# Designing a minibinder against the strand edges of a phage protein

An exposed β-strand poses a double chemical problem. Its backbone offers hydrogen bonds that a partner must meet in the proper register, while its side chains form an uneven surface of nonpolar and charged groups that the partner must also accommodate. The target here, a phage protein, presented such edges to a minibinder of 92 residues.

Target sequence: MVYVGKRETVEEINFMGSAHFISFTKQAETSMVTAGDDGRKILPAGSIFPANDETAEGITINPVDVTDGPQPVGVIVEGYVIAERLPVEPSEEAKTSMKEIKYR

Starting binder sequence: HYRERLFRRVVERLKEIYERVADEELEDYPGWPLALHLDDEENSEIEVYAPKGNVWVVKIKQLVDMVERGEITLDDLEEVMRDFVRYAIENQ

This is the structural model for those sequences.
């Protein structure tokens, strides 16, 4: 009865420590990302969004390329995360700000 | 607006049930998150992330449409979600 869709990702998510989470679409800005050696600005999956400080809102689900302008990105705001598997560990300020994310 | 209220009520219902559904239906499938992706009505989804890079989705707008038309009730949403998760597992 219900229509089920499917999409594919380029990477599997490996940093979730639980069988459930809640995410929101947020806008990744070019200014959030430092260009790599090839000039591309790629925000990796598992990044603390928008920054690893007291402004943190959540953790990104997917990589996004913002070289040519802002892009939508999925941001986990509630769930269990394996901090060791993140590209950068959350600061204490970020952990305090992301009240509904727990670490395993 | 009635439609916006209904959307919010559907989301509230899904938030009430999704942890239990995940715990019960995905008990044997570690690494298979059941997620609520919340955005505006057109872009909100129930998602199952499968290990092989597949993401199975149900658009929440579809569920709101079905509730609005009386095809299902808010109470039916738990079994709808369970059926979806089972479908994702069976078709991985």
């Amino acid at each position: 009865m219900v229509y089920v869709g499917k999409r594919e990702t380029v990477e599997e998510i490996n940093f979730m420590g639980s069988a459930h989470f809640i995410s929101f679409t947020k806008q990744a800005e070019t200014s959030m990302v430092t260009a790599g050696d090839d000039g591309r600005k790629i925000l990796p999956a598992g990044s603390i969004f928008p920054a690893n400080d007291e402004t943190a809102e959540g953790i990104t689900i997917n990589p996004v390329d913002v070289t040519d302008g802002p892009q939508p990105v999925g941001v986990i705001v509630e769930g269990y995360v394996i901090a060791e598997r993140l590209p950068v560990e959350p600061s204490e300020e970020a952990k305090t700000s992301m009240k509904e994310i727990k670490y395993r | 607006h009635y439609r916006e209220r209904l959307f919010r009520r559907v989301v509230e219902r899904l938030k009430e049930i999704y942890e239990r559904v995940a715990d019960e239906e995905l008990e044997d499938y570690p690494g298979w998150p059941l997620a609520l992706h919340l955005d505006d009505e057109e872009n909100s989804e129930i998602e199952v992330y499968a290990p092989k890079g597949n993401v199975w989705v149900v658009k929440i707008k579809q569920l709101v449409d079905m509730v609005e038309r009386g095809e299902i009730t808010l109470d039916d949403l738990e079994e709808v979600m369970r059926d979806f998760v089972r479908y994702a597992i069976e078709n991985q």

All structures and binding effects described here were predicted by computation, and none was measured.

In the starting model, binder strand 1 paired with the target backbone from A19 to S23, with helix 1 lying alongside. Binder strand 3 paired with the target from G5 to T9, and helices 2 and 3 covered target V2 to V4. From strand 2, binder E45 and E47 formed salt bridges with target R7. Each step introduced a mutation into the best design so far, called the incumbent, and was judged against it.

## Helix 1 beside the target strand

Step 1 was K15→W, in helix 1, where the binder's lysine rested against target I22. Predicted affinity came out flat, and the starting design remained the incumbent. The tryptophan reached target F24 as well as I22. Nearby, binder L36 took over from L38 in touching target I22, and L38 gained a backbone hydrogen bond to target T25. The large ring seems to have redistributed the packing without a net benefit.

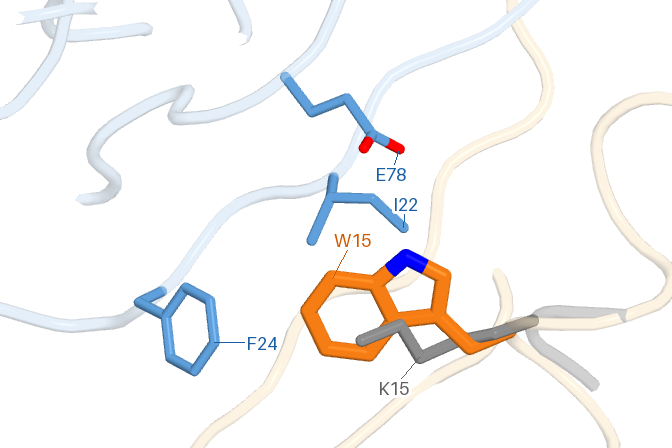
K15→W near target I22, F24 and E78, with the old side chain in gray, the new one in orange and target residues in blue. The close-ups each come from a single predicted structure, whose polar contacts are dashed; the text follows the consensus of the predictions, so the two can differ.

Step 2, A22→N, changed a small residue of the same helix that lay against target A19 and H20. Following this mutation, the binder was predicted to bind more weakly, so alanine stayed. The variant could not be placed reliably on the target. One plausible reading is that a larger, polar amide fitted poorly where the helix approached the target closely.

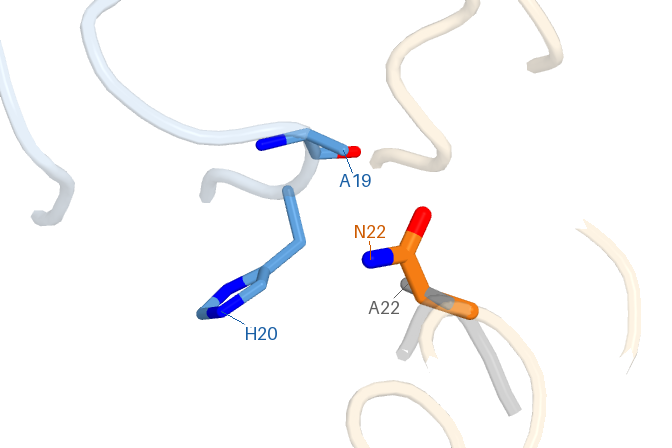
Binder mutation A22→N beside target A19 and H20.

## Around the target's N-terminal segment

Step 3 made L63→V in helix 2, where the leucine only grazed target V2. The affinity prediction showed no departure from the incumbent, which was retained. Valine made no persistent contact with the target. Shortening the side chain probably cost little because the leucine had buried so little target surface.

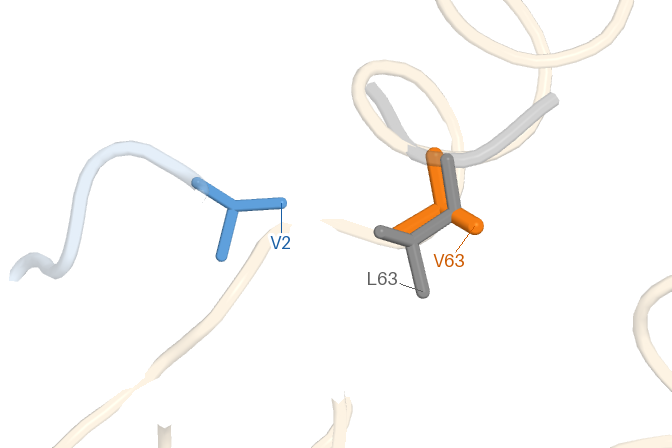
Binder mutation L63→V with target V2.

Step 4, V57→R, lay in strand 3, where the valine both touched target G5 and shared a backbone hydrogen bond with it. With arginine, the computed affinity stayed where it was, and the mutation was not kept. The G5 contacts survived, and the longer side chain reached target R7, bringing like charges together. Binder Y49 gained a hydrogen bond to that arginine and binder V58 met target V4, but binder E45 lost its salt bridge and binder P33 lost touch with target M16. These gains and losses may have cancelled.

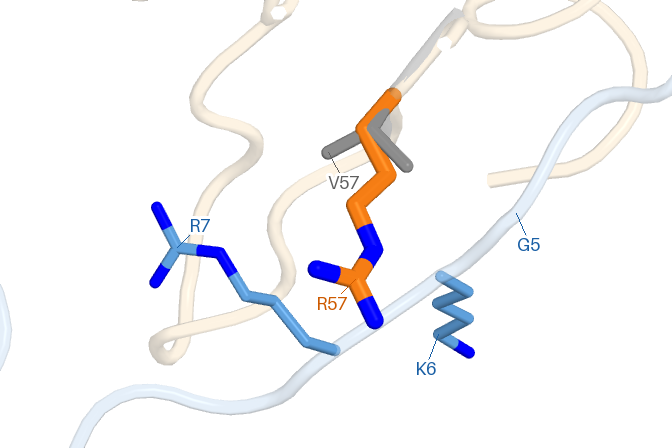
Binder mutation V57→R alongside target G5, K6 and R7.

Step 5 introduced Q62→W in helix 2. The glutamine lay against target V2 and Y3 and formed a hydrogen bond to the Y3 backbone. The predicted effect on binding was judged neutral, leaving the incumbent in place. Tryptophan retained only the packing against target Y3, so its broad aromatic surface perhaps made up for the interactions that were given up.

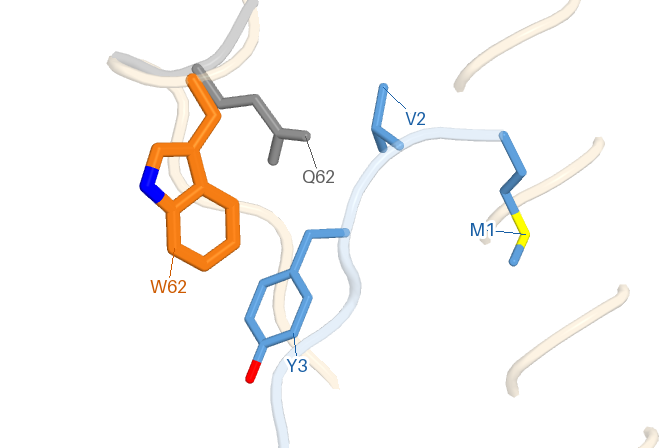
Binder mutation Q62→W near target M1, V2 and Y3.

## The paired strands and the flanking helix

Step 6 was L36→F, in the middle of strand 1, where the binder's backbone formed hydrogen bonds with target F21 and S23. Predicted affinity went down, and leucine was retained. No dependable model of the bound variant emerged. Since the leucine had engaged the target through its backbone, its side chain may have served to seat the strand within the binder, a job for which a rigid ring could have had an unsuitable shape.

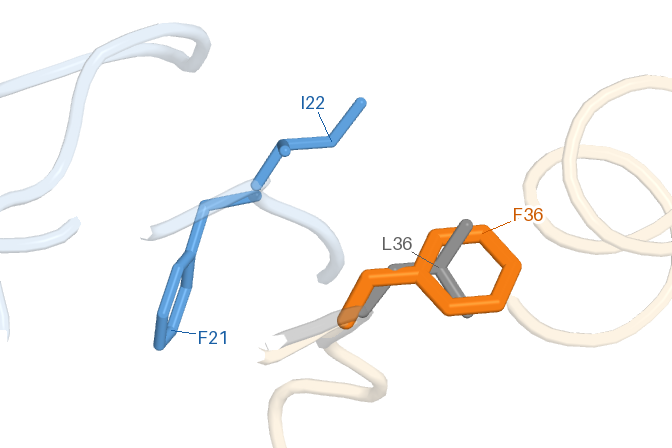
Binder mutation L36→F beside target F21 and I22.

Step 7, V57→Y, returned to the strand 3 valine that paired with and touched target G5. Following this mutation, the binder was expected to bind more strongly, and the variant became the incumbent. Tyrosine preserved the backbone hydrogen bond and lay along target G5, K6 and R7. An uncharged aromatic ring can cover the aliphatic portions of basic residues without repelling them. That may have helped here, although a wider contact does not by itself establish the cause of a gain.

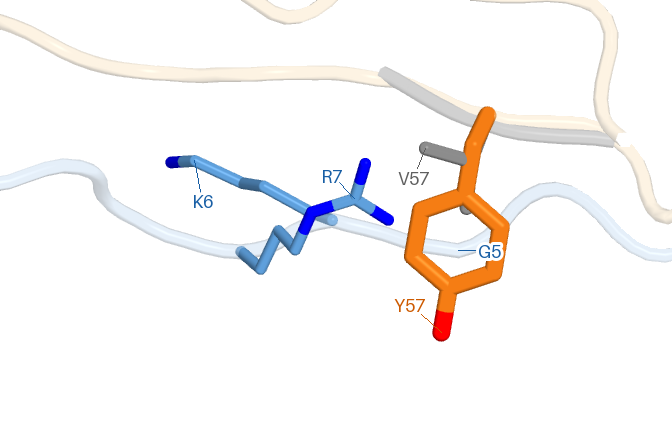
Binder mutation V57→Y alongside target G5, K6 and R7.

Step 8 made L38→V in the design now carrying Y57. This strand 1 leucine nestled against target I22 and F24, and its backbone bonded to target S23. With valine, the modelled affinity fell, and the mutation was discarded. The bound arrangement was too uncertain to interpret, but a shorter side chain would plausibly have struggled to reach the nonpolar surface that leucine had covered.

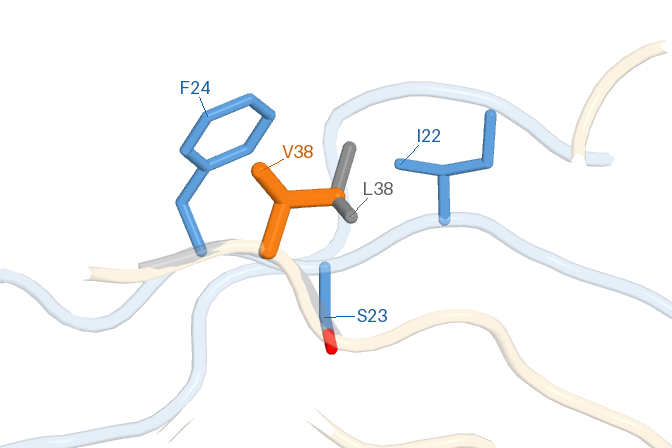
Binder mutation L38→V with target I22, S23 and F24.

Step 9, L36→S, put a small polar residue at the strand 1 position that paired with target F21 and S23. Its computed effect on binding was strongly unfavorable, and the incumbent stood. The variant had no trustworthy placement from which to read contacts. Serine can make the same backbone bonds as leucine, which suggests that the loss came from removing nonpolar bulk that supported the strand.

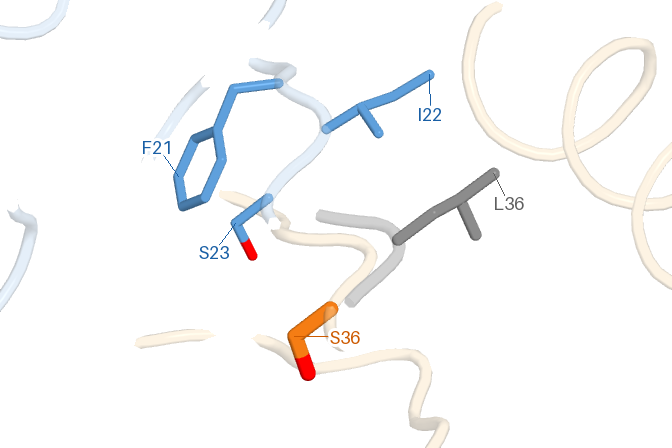
The L36→S variant laid onto the earlier design's pose, with target F21, I22 and S23.

Step 10, A22→G, removed the helix 1 methyl group at the contact with target A19 and H20. The prediction for binding was neutral, so alanine was kept. Glycine merely brushed target A19, while binder D23 gained a hydrogen bond to target H20 that may have offset the lost packing. Taken with the asparagine result, this suggested that the position tolerated shrinking better than the addition of polar bulk.

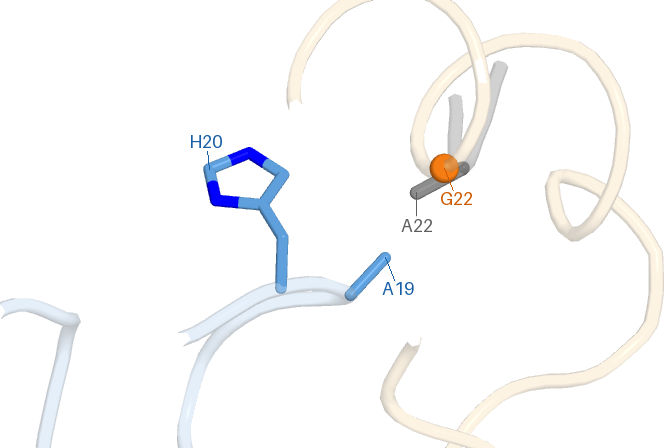
Binder mutation A22→G beside target A19 and H20.

Step 11 was Y57→S, replacing the strand 3 ring that lay along target G5, K6 and R7. Predicted affinity registered as flat, and tyrosine remained in the incumbent. Serine kept only the backbone hydrogen bond to target G5. The contacts did not explain why losing the ring cost so little, and the result cautioned against crediting the earlier gain simply to its packing.

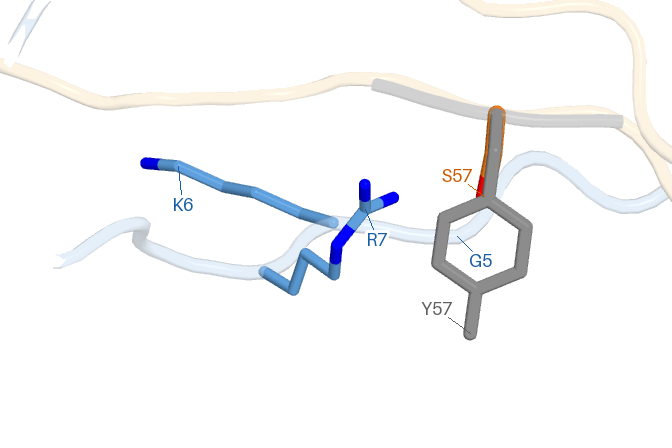
Binder mutation Y57→S alongside target G5, K6 and R7.

## Strand 1 and the surface around target F21

Step 12 introduced P33→L near the beginning of strand 1, where the proline touched target M16 and F21. Following this mutation, the binder was predicted to bind far more strongly, and the design with both L33 and Y57 became the incumbent. Leucine kept the proline's partners and added target I13 and A19, while binder V55 came against target T9. It probably filled a hydrophobic patch that the compact proline had only partly covered. Removing proline's backbone constraint might also have helped the strand settle.

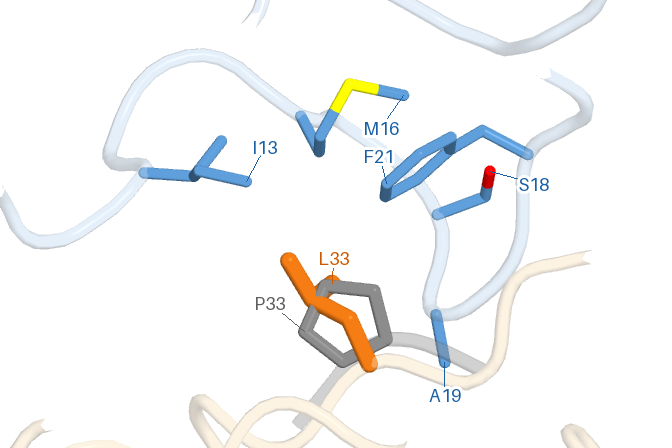
Binder mutation P33→L among target I13, M16, S18, A19 and F21.

Step 13, L33→V, shortened the side chain that now contacted target I13, M16, A19 and F21. The affinity prediction showed a steep decline from the incumbent, so leucine stayed. Valine touched target A19, H20 and F21 but no longer reached I13 or M16, and binder A22 lost its contact with target A19. A nonpolar residue well suited to strands was apparently not enough. The likely requirement was leucine's reach, with its branch point one carbon farther from the backbone.

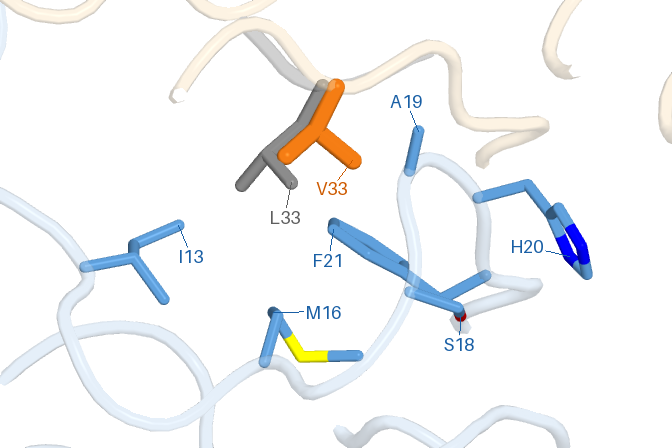
Binder mutation L33→V among target I13, M16, S18, A19, H20 and F21.

Step 14 made L36→R at the strand 1 residue whose backbone bonded to target F21 and S23. With arginine, the expected affinity fell sharply, and the mutation was rejected. The backbone bonds persisted, the arginine touched target I22, and binder K15 gained a salt bridge with target E78, but binder L38 lost its packing against target I22. A long, charged side chain may have disturbed this nonpolar neighborhood. Aromatic, small polar and charged replacements had now all fared worse, pointing to a need for both the shape and the hydrophobicity of leucine.

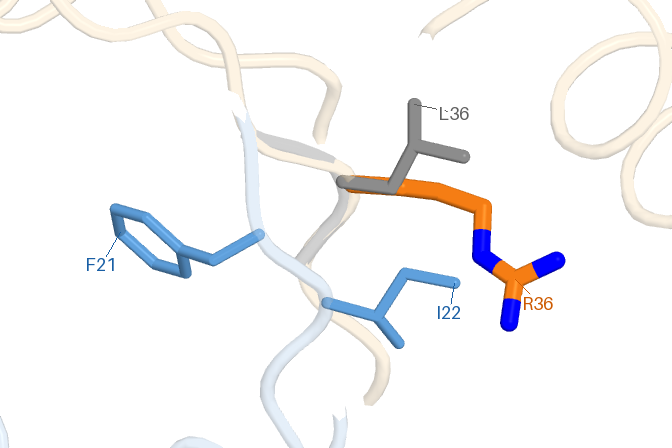
Binder mutation L36→R beside target F21 and I22.

## Strand 3, the loop after strand 1, and helix 2

Step 15, N54→E, changed a strand 3 asparagine that leaned on target K6. When its effect on binding was computed, the call was neutral, and asparagine was retained. Glutamate kept the contact and formed a salt bridge with target K6, but it also approached target E8. That repulsion, together with the cost of partly desolvating a charge, may have consumed the benefit of the ion pair.

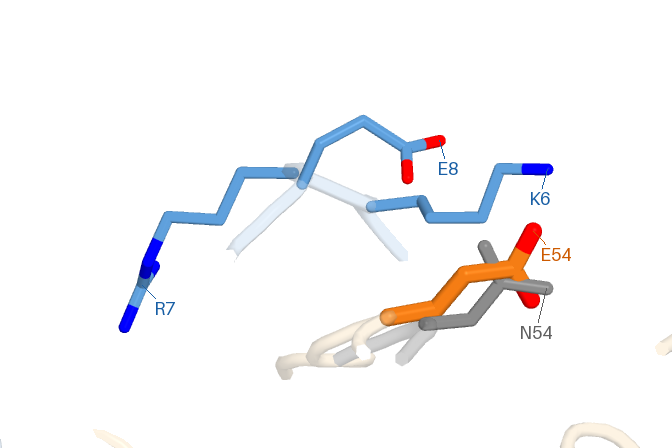
Binder mutation N54→E near target K6, R7 and E8.

Step 16, Y57→V, restored the original strand 3 residue in place of the tyrosine spanning target G5, K6 and R7. Predicted affinity was essentially level, and the incumbent kept Y57. Valine again packed and paired with target G5 alone. The reversal did not mirror the gain of step 7, and the contacts did not say why. Tyrosine's advantage may have been modest, or less important once the binder carried L33.

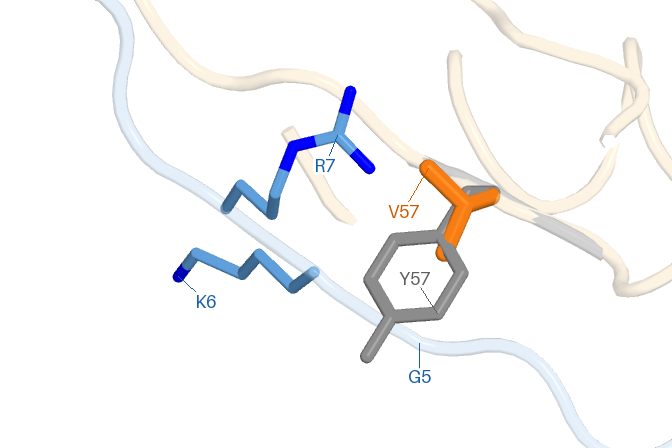
Binder mutation Y57→V alongside target G5, K6 and R7.

Step 17 was D39→N, in the loop after strand 1, where the aspartate formed a hydrogen bond with target T25. Following this mutation, the binder was modelled as binding about as strongly as before, and the incumbent was unchanged. Asparagine also bonded to target T25, implying that a neutral polar group could serve here as well as a charged one.

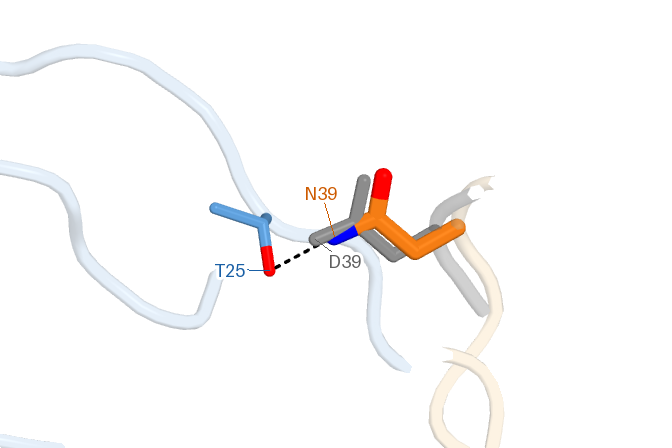
Binder mutation D39→N with target T25.

Step 18, Q62→Y, revisited the helix 2 glutamine that touched target V2 and Y3 and bonded to the Y3 backbone. Computed affinity showed no real departure from the incumbent, so glutamine stayed. Tyrosine only skimmed those target residues, while binder L63 settled against target V2. As with tryptophan, losing the glutamine's hydrogen bond carried no evident penalty, suggesting that it was weak or readily compensated.

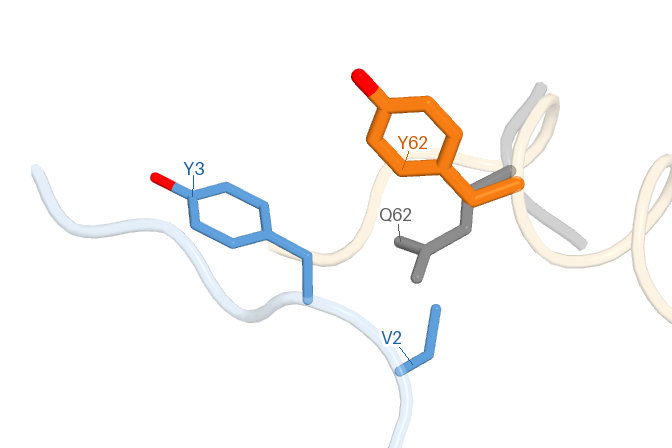
Binder mutation Q62→Y near target V2 and Y3.

Step 19 made L63→F, enlarging the helix 2 residue that lay at the fringe of target V2. With phenylalanine, the predicted affinity held steady, and the mutation was not adopted. The ring made firmer contact with target V2, but binder V58 shifted from target V2 to V4. One binder residue appears to have replaced another on the same surface, with little net change.

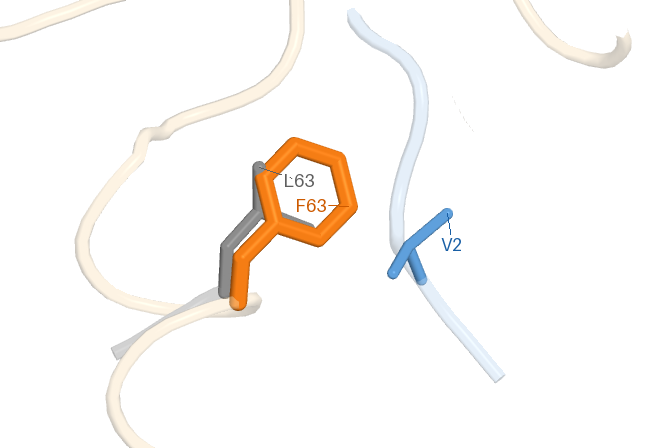
Binder mutation L63→F with target V2.

## The interface as a whole

The best design overall carried P33→L/V57→Y. It was predicted to bind far better than the starting design, and its interface was modelled with confidence.

Final binder sequence: HYRERLFRRVVERLKEIYERVADEELEDYPGWLLALHLDDEENSEIEVYAPKGNVWYVKIKQLVDMVERGEITLDDLEEVMRDFVRYAIENQ

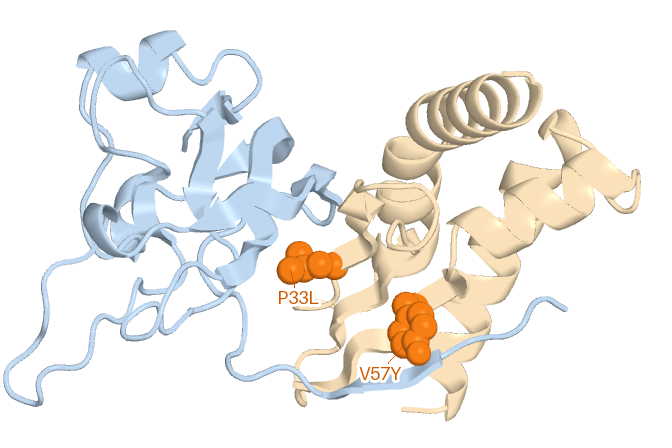
The whole final complex, with the target in pale blue, the binder in pale orange and the side chains changed by P33→L/V57→Y as orange spheres.

The predictions favored a binder that paired with both target edges and supported the pairing with closely fitting nonpolar side chains, above all on strand 1. Leucine was preferred at binder position 33, where it spanned target I13, M16, A19 and F21; at 38, where it covered target I22 and F24; and at 36, where it probably supported the strand itself. Binder position 22 favored a small residue. At binder position 57, every residue tried kept the backbone bond to target G5, and tyrosine offered a benefit that did not appear in every comparison.

Binder positions 15, 39, 54, 62 and 63 accepted the replacements tried, but extra aromatic bulk or a new salt bridge among them brought no predicted gain. The choices to avoid in the binder, according to the predictions, were valine at 33 or 38, a return to proline at 33, polar bulk at 22, and an aromatic, small polar or positively charged side chain at 36.